# Substitutions in a minibinder against a Flavobacteriales DUF6884 protein

## The starting design

The starting design was a 75-residue minibinder that rested its third and fourth helices against a DUF6884 domain-containing protein from Flavobacteriales. All structures and binding outcomes described here were computed, not measured.

Target sequence: MLYILAMTSKKIALIACVKEKKSVPCAVAEMYVSSDFKSWMDYAESWGASQIYILSGKYGLLELEEKIAPYDVNLNIASSQERKRWAHGVIEKLQDRTFLREDYFLVLANSNYSEYIIPHLKHYSMPLNID

Starting binder sequence: NSEAAVAALFGGVSAEQLSREAAEQGVDLADFSSEDVRDLRKAYKRARKMLRRNGVRSPESQLAFAFFFFRKSQQ

Co-folded model of the target and the binder:
Amino acid sequence: MLYILAMTSKKIALIACVKEKKSVPCAVAEMYVSSDFKSWMDYAESWGASQIYILSGKYGLLELEEKIAPYDVNLNIASSQERKRWAHGVIEKLQDRTFLREDYFLVLANSNYSEYIIPHLKHYSMPLNID
Amino acid sequence: NSEAAVAALFGGVSAEQLSREAAEQGVDLADFSSEDVRDLRKAYKRARKMLRRNGVRSPESQLAFAFFFFRKSQQ
């Protein structure tokens, strides 16, 4: 048991949604229809993600099996206050599913999605961060 | 020399960073053939194009995605 507990830190991928979506309700895993999004999913899987979550501008933190309607909310044009409120909602869900200070986070998102999330994380990387 | 050709692709990244990322992705640069260099060059162009259209210019990100796309192309 002690050996297992020493290896309990997980690899968590957080992937921002993309504009290109299916036109009908479907599972989150099938909603986003860009080659870039597919590449980010594949990158997270190759990295060894044990959990993959989608950062939706409308719905917040989504699990891949959830069924959602298509949407057109663009977090990139939201105010700083709107993004902060959105991020706090994401963190509430995320802390129920992960250990924010122990788990390793791969954040495949630009700063508009990540800037108010990152301060809550201890171990992370941001390969899509805009300098 | 294949190792020299790879280093030239990633001139904005240190040799240490290059070696670390190759190892992270399971890529053995010492055994690179001329075909492997060509395939890595293609993967690098693909990574740079994807990252640029998403506003990312970081050499470290280019390196990470280049090796990722390279490894996927070998599967």

On binder helix 3, Arg53 formed a salt bridge with target Asp36, while Asn54 hydrogen-bonded to the same aspartate and lay against target Trp40. In the following loop, Val56 touched target Leu128. On helix 4, Ser61 hydrogen-bonded to the backbone of target Pro127, Phe65 met target Trp40, Tyr43 and Leu128, and Phe68 and Phe69 leaned on the target's helical surface.

## p.Phe68Gln

The p.Phe68Gln design was predicted to bind far more weakly than the start. Binder Phe68 had covered target Asp42, Tyr43 and Ser46, whereas the glutamine variant could not be placed reliably. A polar amide probably could not replace the broad packing surface of the ring. The start remained the working design.

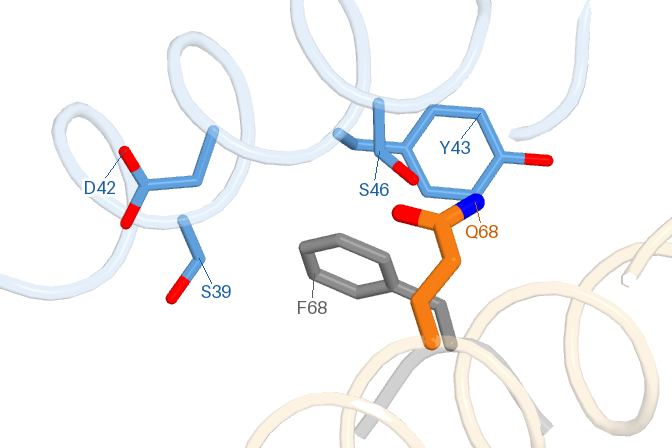
The p.Phe68Gln variant is laid onto the earlier pose, with the old side chain gray, the new one orange, and target Ser39, Asp42, Tyr43 and Ser46 blue. The close-ups each come from a single predicted structure, whose polar contacts are dashed; the discussion ignores those that don't recur across predictions.

## p.Arg46Tyr

On helix 3, p.Arg46Tyr was predicted to be deleterious and was dropped. The arginine had only grazed target Ser39, and tyrosine found no lasting partner, although binder Lys72 gained a salt bridge to target Asp42. These contacts do not explain the decline.

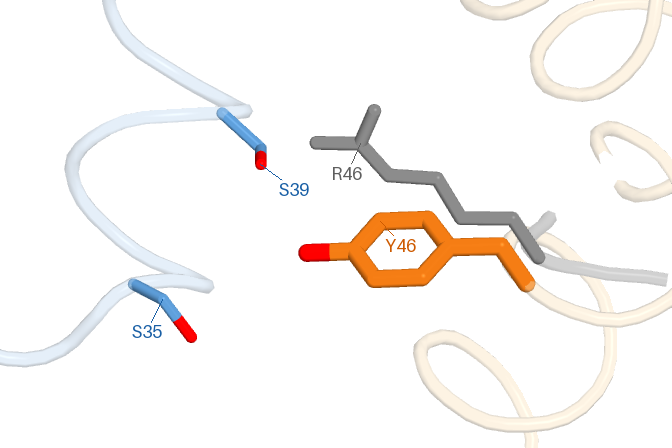
The p.Arg46Tyr substitution is shown beside target Ser35 and Ser39.

## p.Met50His

By the model, p.Met50His made the design much less likely to bind, and it was discarded. Met50, on helix 3, had lightly brushed target Asp36, Ser39 and Trp40; with histidine, no dependable binding arrangement emerged. A rigid, polar ring may fit poorly where a flexible, nonpolar chain had sat.

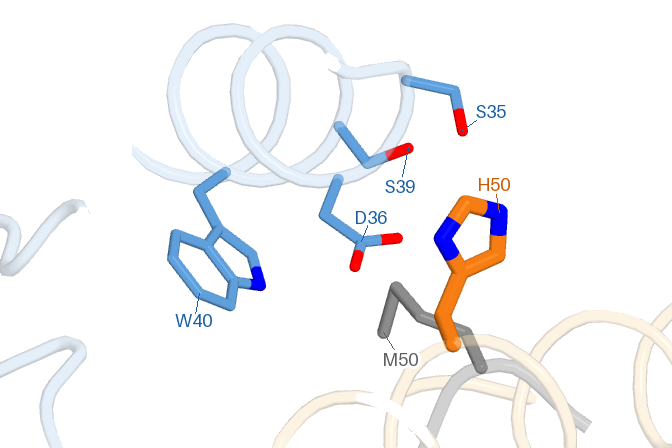
Target Ser35, Asp36, Ser39 and Trp40 are drawn around p.Met50His.

## p.Met50Arg

With p.Met50Arg, binding was predicted to be far weaker. Methionine's light contacts again gave way to an uncertain pose. Arginine is flexible, so flexibility alone seemed insufficient, and its charge or extra length may have been hard to accommodate. The working design was unchanged.

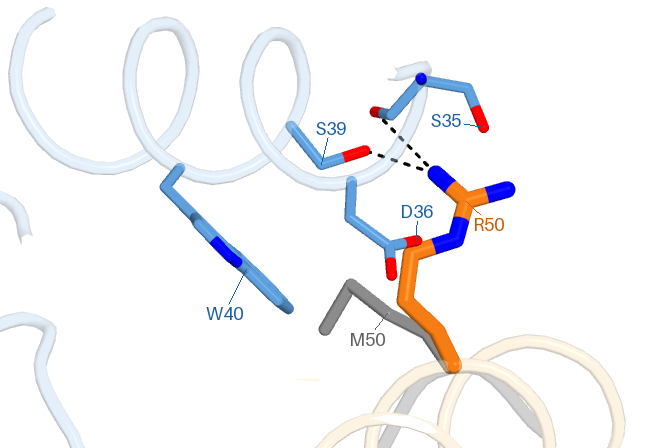
The p.Met50Arg substitution appears with target Ser35, Asp36, Ser39 and Trp40.

## p.Phe65Trp

The p.Phe65Trp design was predicted to bind more tightly and became the working design. On helix 4, tryptophan kept phenylalanine's contacts with target Trp40, Tyr43 and Leu128, reached Ser39, Leu108 and Pro127, and hydrogen-bonded to the Pro127 backbone. An indole offers both a larger surface and an NH donor, which plausibly suited this mostly nonpolar site with an available carbonyl. Binder Met50 also settled against target Asp36, and binder Lys72 paired with target Asp42.

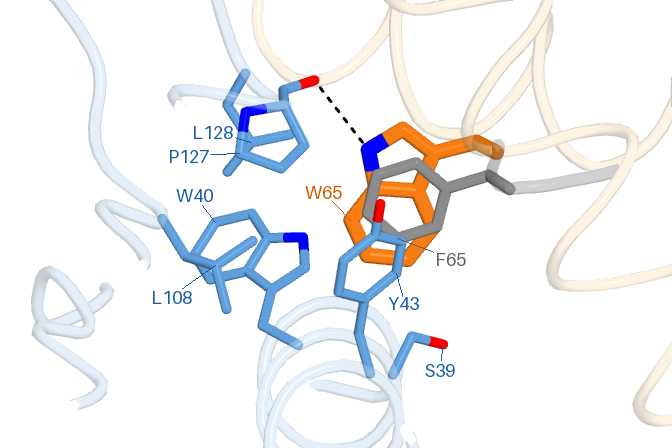
The p.Phe65Trp substitution is shown among target Ser39, Trp40, Tyr43, Leu108, Pro127 and Leu128.

## p.Arg53Met

Introducing p.Arg53Met weakened predicted binding, so arginine stayed. Its salt bridge from helix 3 to target Asp36 disappeared, and methionine held no stable contact. Elsewhere, the binder gained contacts through Arg46 and Leu51, switched the partner of Ser58 and lost the Lys72 salt bridge. Removing a positive charge beside the aspartate was the likeliest cost.

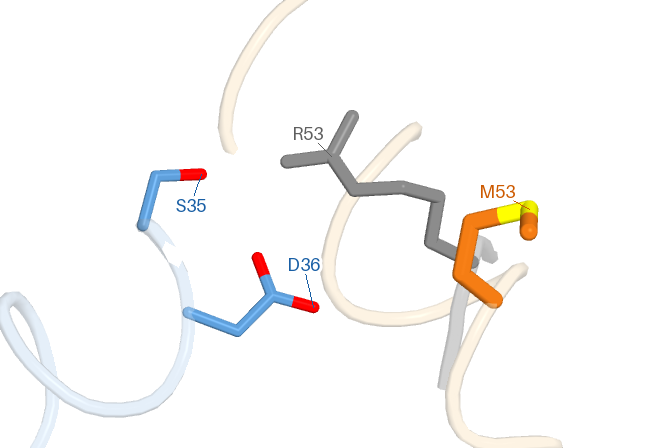
Target Ser35 and Asp36 are drawn beside p.Arg53Met.

## p.Asn54Gln

The substitution p.Asn54Gln was predicted to be beneficial and joined Trp65 in the working design. Longer by one methylene, this helix 3 side chain still lay against target Trp40 but hydrogen-bonded to Asn110 instead of Asp36.

Binder Arg46 gained a hydrogen bond to target Ser39, binder Leu51 met target Leu128, and binder Ser58 exchanged its bond to target Asp131 for one to the Ile130 backbone. Binder Phe68 and Lys72 lost their respective contacts with target Ser46 and Asp42. The benefit may therefore reflect a wider resettling as well as the amide's reach.

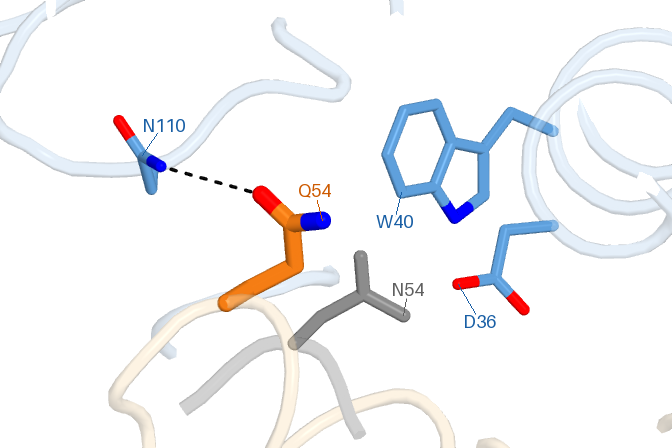
The p.Asn54Gln substitution appears with target Asp36, Trp40 and Asn110.

## p.Glu60Arg

On helix 4, p.Glu60Arg was predicted to be neutral and was not kept. Arginine preserved glutamate's packing against target Ile130, and also touched Asp131 and hydrogen-bonded to its backbone. Such contacts at the end of the target chain may be too exposed to water to add much.

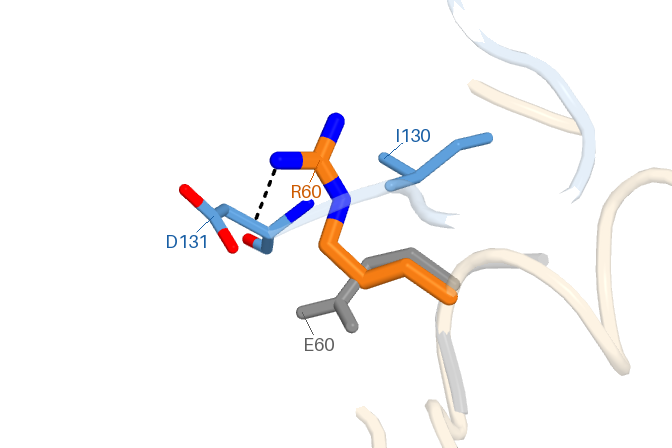
Target Ile130 and Asp131 are shown next to p.Glu60Arg.

## p.Phe68His

The p.Phe68His design was less likely to bind, by the model, and was set aside. Histidine retained the packing against target Asp42 and Tyr43 and added a hydrogen bond to Asp42. On helix 3, binder Gln54 gained a bond to target Asp36, but Arg46, Met50 and Leu51 lost contacts. Together with the glutamine result, this suggested that position 68 preferred a nonpolar ring.

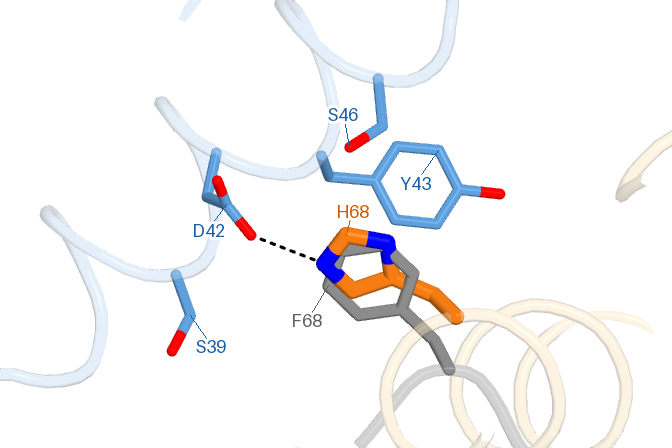
The p.Phe68His substitution is shown with target Ser39, Asp42, Tyr43 and Ser46.

## p.Phe69Trp

For p.Phe69Trp, the prediction was strongly deleterious, and phenylalanine was retained. It had rested on target Ser39, which tryptophan scarcely reached. Binder Phe68 regained target Ser46, but binder Arg46, Leu51 and Gln54 lost their respective links to target Ser39, Leu128 and Asn110. The larger ring on helix 4 may have disturbed the seating of helix 3.

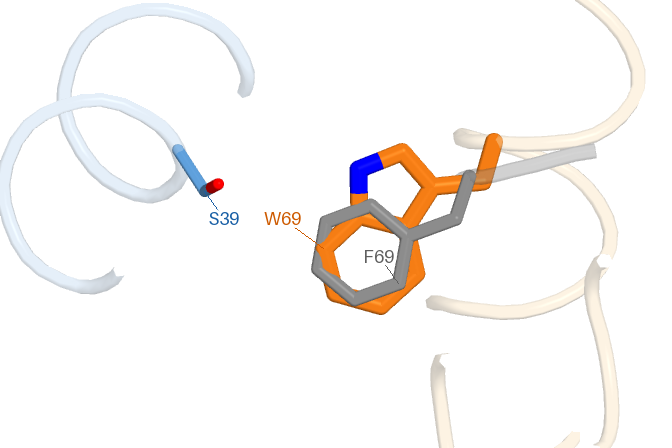
Target Ser39 is drawn beside p.Phe69Trp.

## p.Met50Tyr

The p.Met50Tyr design was predicted to bind much more weakly and was dropped. Methionine's packing against target Asp36 and Trp40 was replaced by a hydrogen bond to Trp40. Binder Gln25, Gln54 and Ser61 gained contacts, but Gln54 left target Trp40, and Arg46 and Leu51 lost their partners. The new contacts apparently could not offset the disruption from a rigid ring.

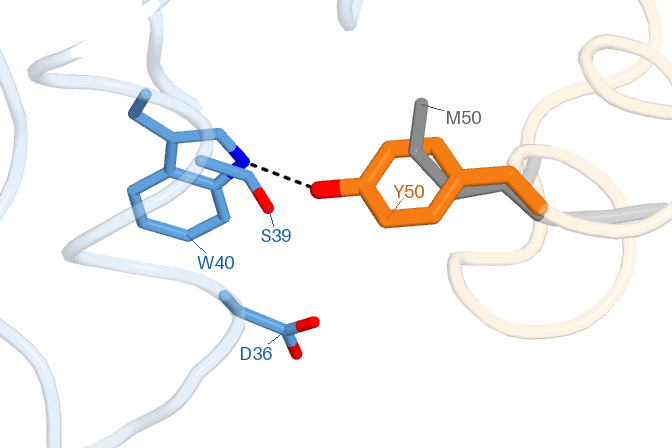
The old binder is laid onto the p.Met50Tyr pose, with target Asp36, Ser39 and Trp40 drawn.

## p.Met50His alongside Gln54 and Trp65

Repeated in the updated working design, p.Met50His was predicted to be strongly deleterious, so Met50 stayed. Histidine now touched target Asp36 and hydrogen-bonded to Trp40 instead of packing against it. The binder's links from Arg46 and Leu51 vanished, Gln54 switched from target Asn110 to Asp36, and Phe68 and Lys72 gained contacts. Every replacement tried here pointed toward a need for methionine's pliable, nonpolar chain.

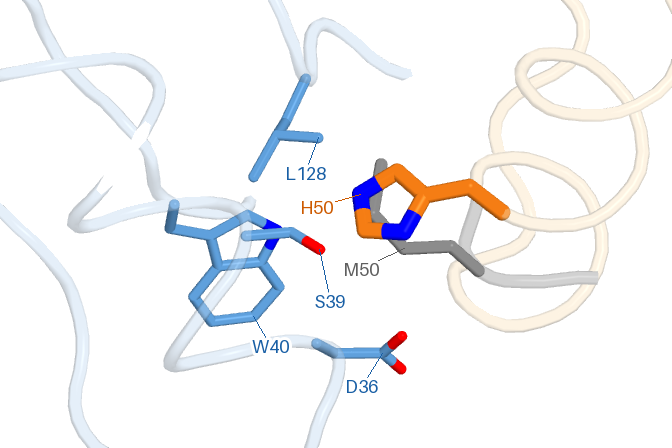
The p.Met50His substitution appears with target Asp36, Ser39, Trp40 and Leu128.

## p.Ala64Arg

With p.Ala64Arg, the binder was predicted to bind more tightly, and the substitution entered the working design. Alanine on helix 4 had hardly reached target Ile130. Arginine lay against both Ile130 and Tyr43 and hydrogen-bonded to the tyrosine. Its long aliphatic stem probably filled unused space while its polar tip found a partner.

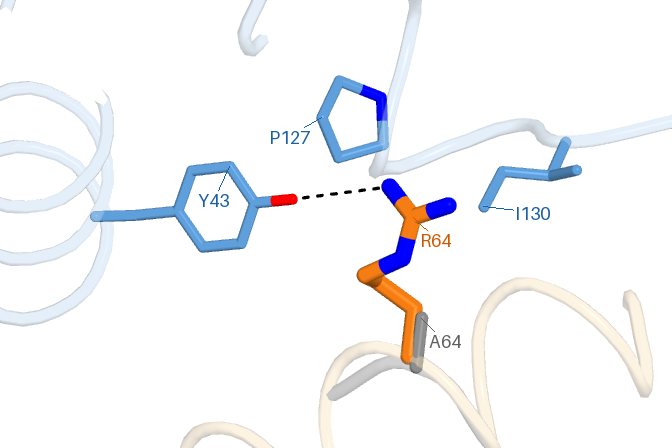
Target Tyr43, Pro127 and Ile130 are drawn around p.Ala64Arg.

## p.Arg46Val

The substitution p.Arg46Val left predicted binding about the same and was not adopted. Arginine's hydrogen bond to target Ser39 was lost, and valine made no persistent contact. That bond thus seemed dispensable, and the earlier tyrosine penalty may have come from tyrosine itself, although the two were tested in different backgrounds.

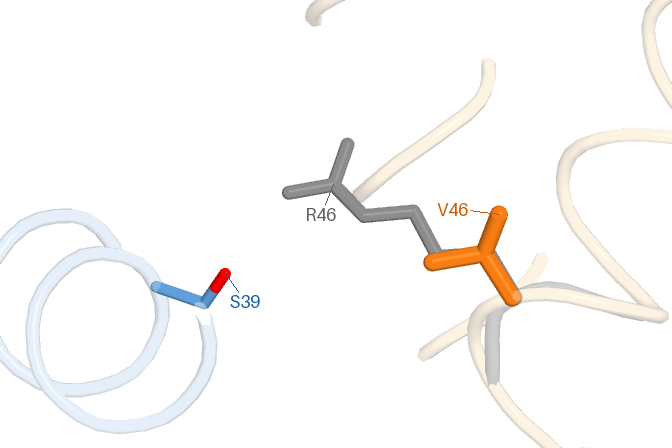
The p.Arg46Val substitution is shown near target Ser39.

## p.Ser58Trp

By the model, p.Ser58Trp made binding far less likely, and serine stayed. From the loop between helices 3 and 4, it had hydrogen-bonded to the backbone of target Ile130; the tryptophan variant had no trustworthy placement. Lost hydrogen bonding, crowding or both could have been responsible.

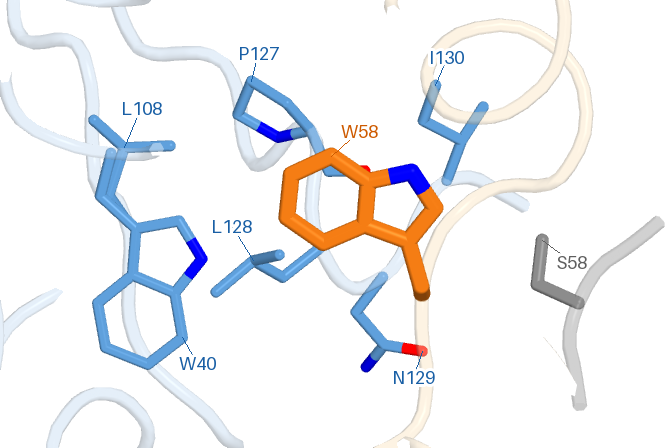
The p.Ser58Trp variant is laid onto the earlier pose among target Trp40, Leu108, Pro127, Leu128, Asn129 and Ile130.

## p.Phe69Met

The p.Phe69Met substitution was predicted to be neutral and was not carried forward. Methionine only skimmed target Ser39, while binder Phe68 and Lys72 gained packing against target Ser46 and Asp42, respectively. Since methionine and tryptophan both loosened the Ser39 contact, tryptophan's penalty more likely came from its bulk.

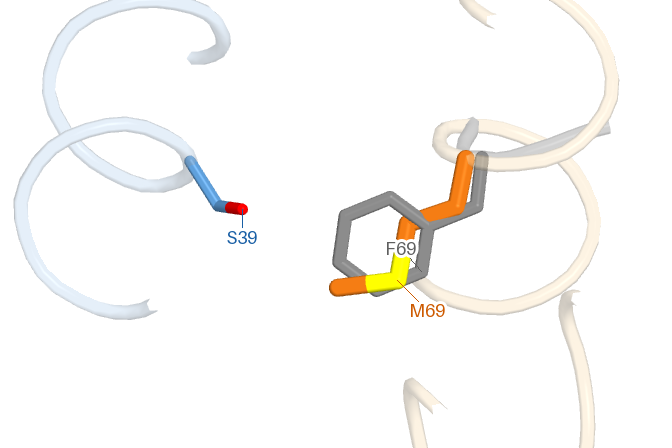
Target Ser39 appears beside p.Phe69Met.

## The final design

The best design carried p.Asn54Gln/p.Ala64Arg/p.Phe65Trp. It was predicted to bind far more tightly than the start, with a confidently modelled interface.

Final binder sequence: NSEAAVAALFGGVSAEQLSREAAEQGVDLADFSSEDVRDLRKAYKRARKMLRRQGVRSPESQLRWAFFFFRKSQQ

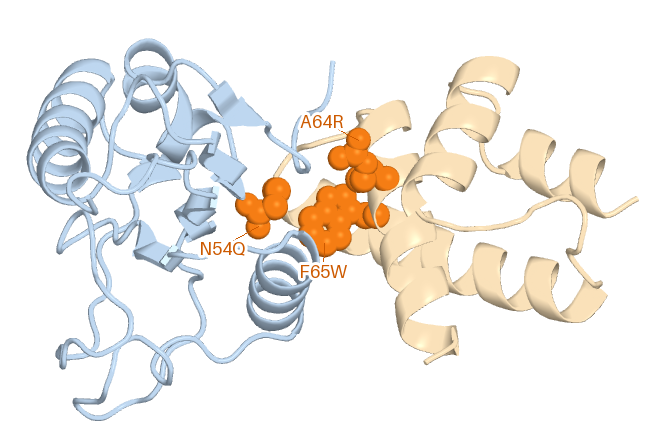
The whole final complex shows the target in pale blue, the binder in pale orange, and the p.Asn54Gln/p.Ala64Arg/p.Phe65Trp side chains as orange spheres.

## What this target wants from a binder

The predictions favored side chains that combined packing with a hydrogen bond: tryptophan at binder position 65 among target Trp40, Tyr43, Pro127 and Leu128, glutamine at 54 reaching target Asn110, and arginine at 64 spanning target Tyr43 and Ile130. Around these, they favored a positive charge at 53 opposite target Asp36, flexible, nonpolar methionine at 50, a nonpolar ring at 68 and small serine at 58.

Binder positions 46, 60 and 69 tolerated valine, arginine and methionine, respectively, without predicted gain. The predictions argued against rings or arginine at 50, polar replacements at 68, loss of the charge at 53, tyrosine at 46, and tryptophan at 58 or 69. At positions 50 and 68, they consistently preferred nonpolar packing to a new hydrogen bond.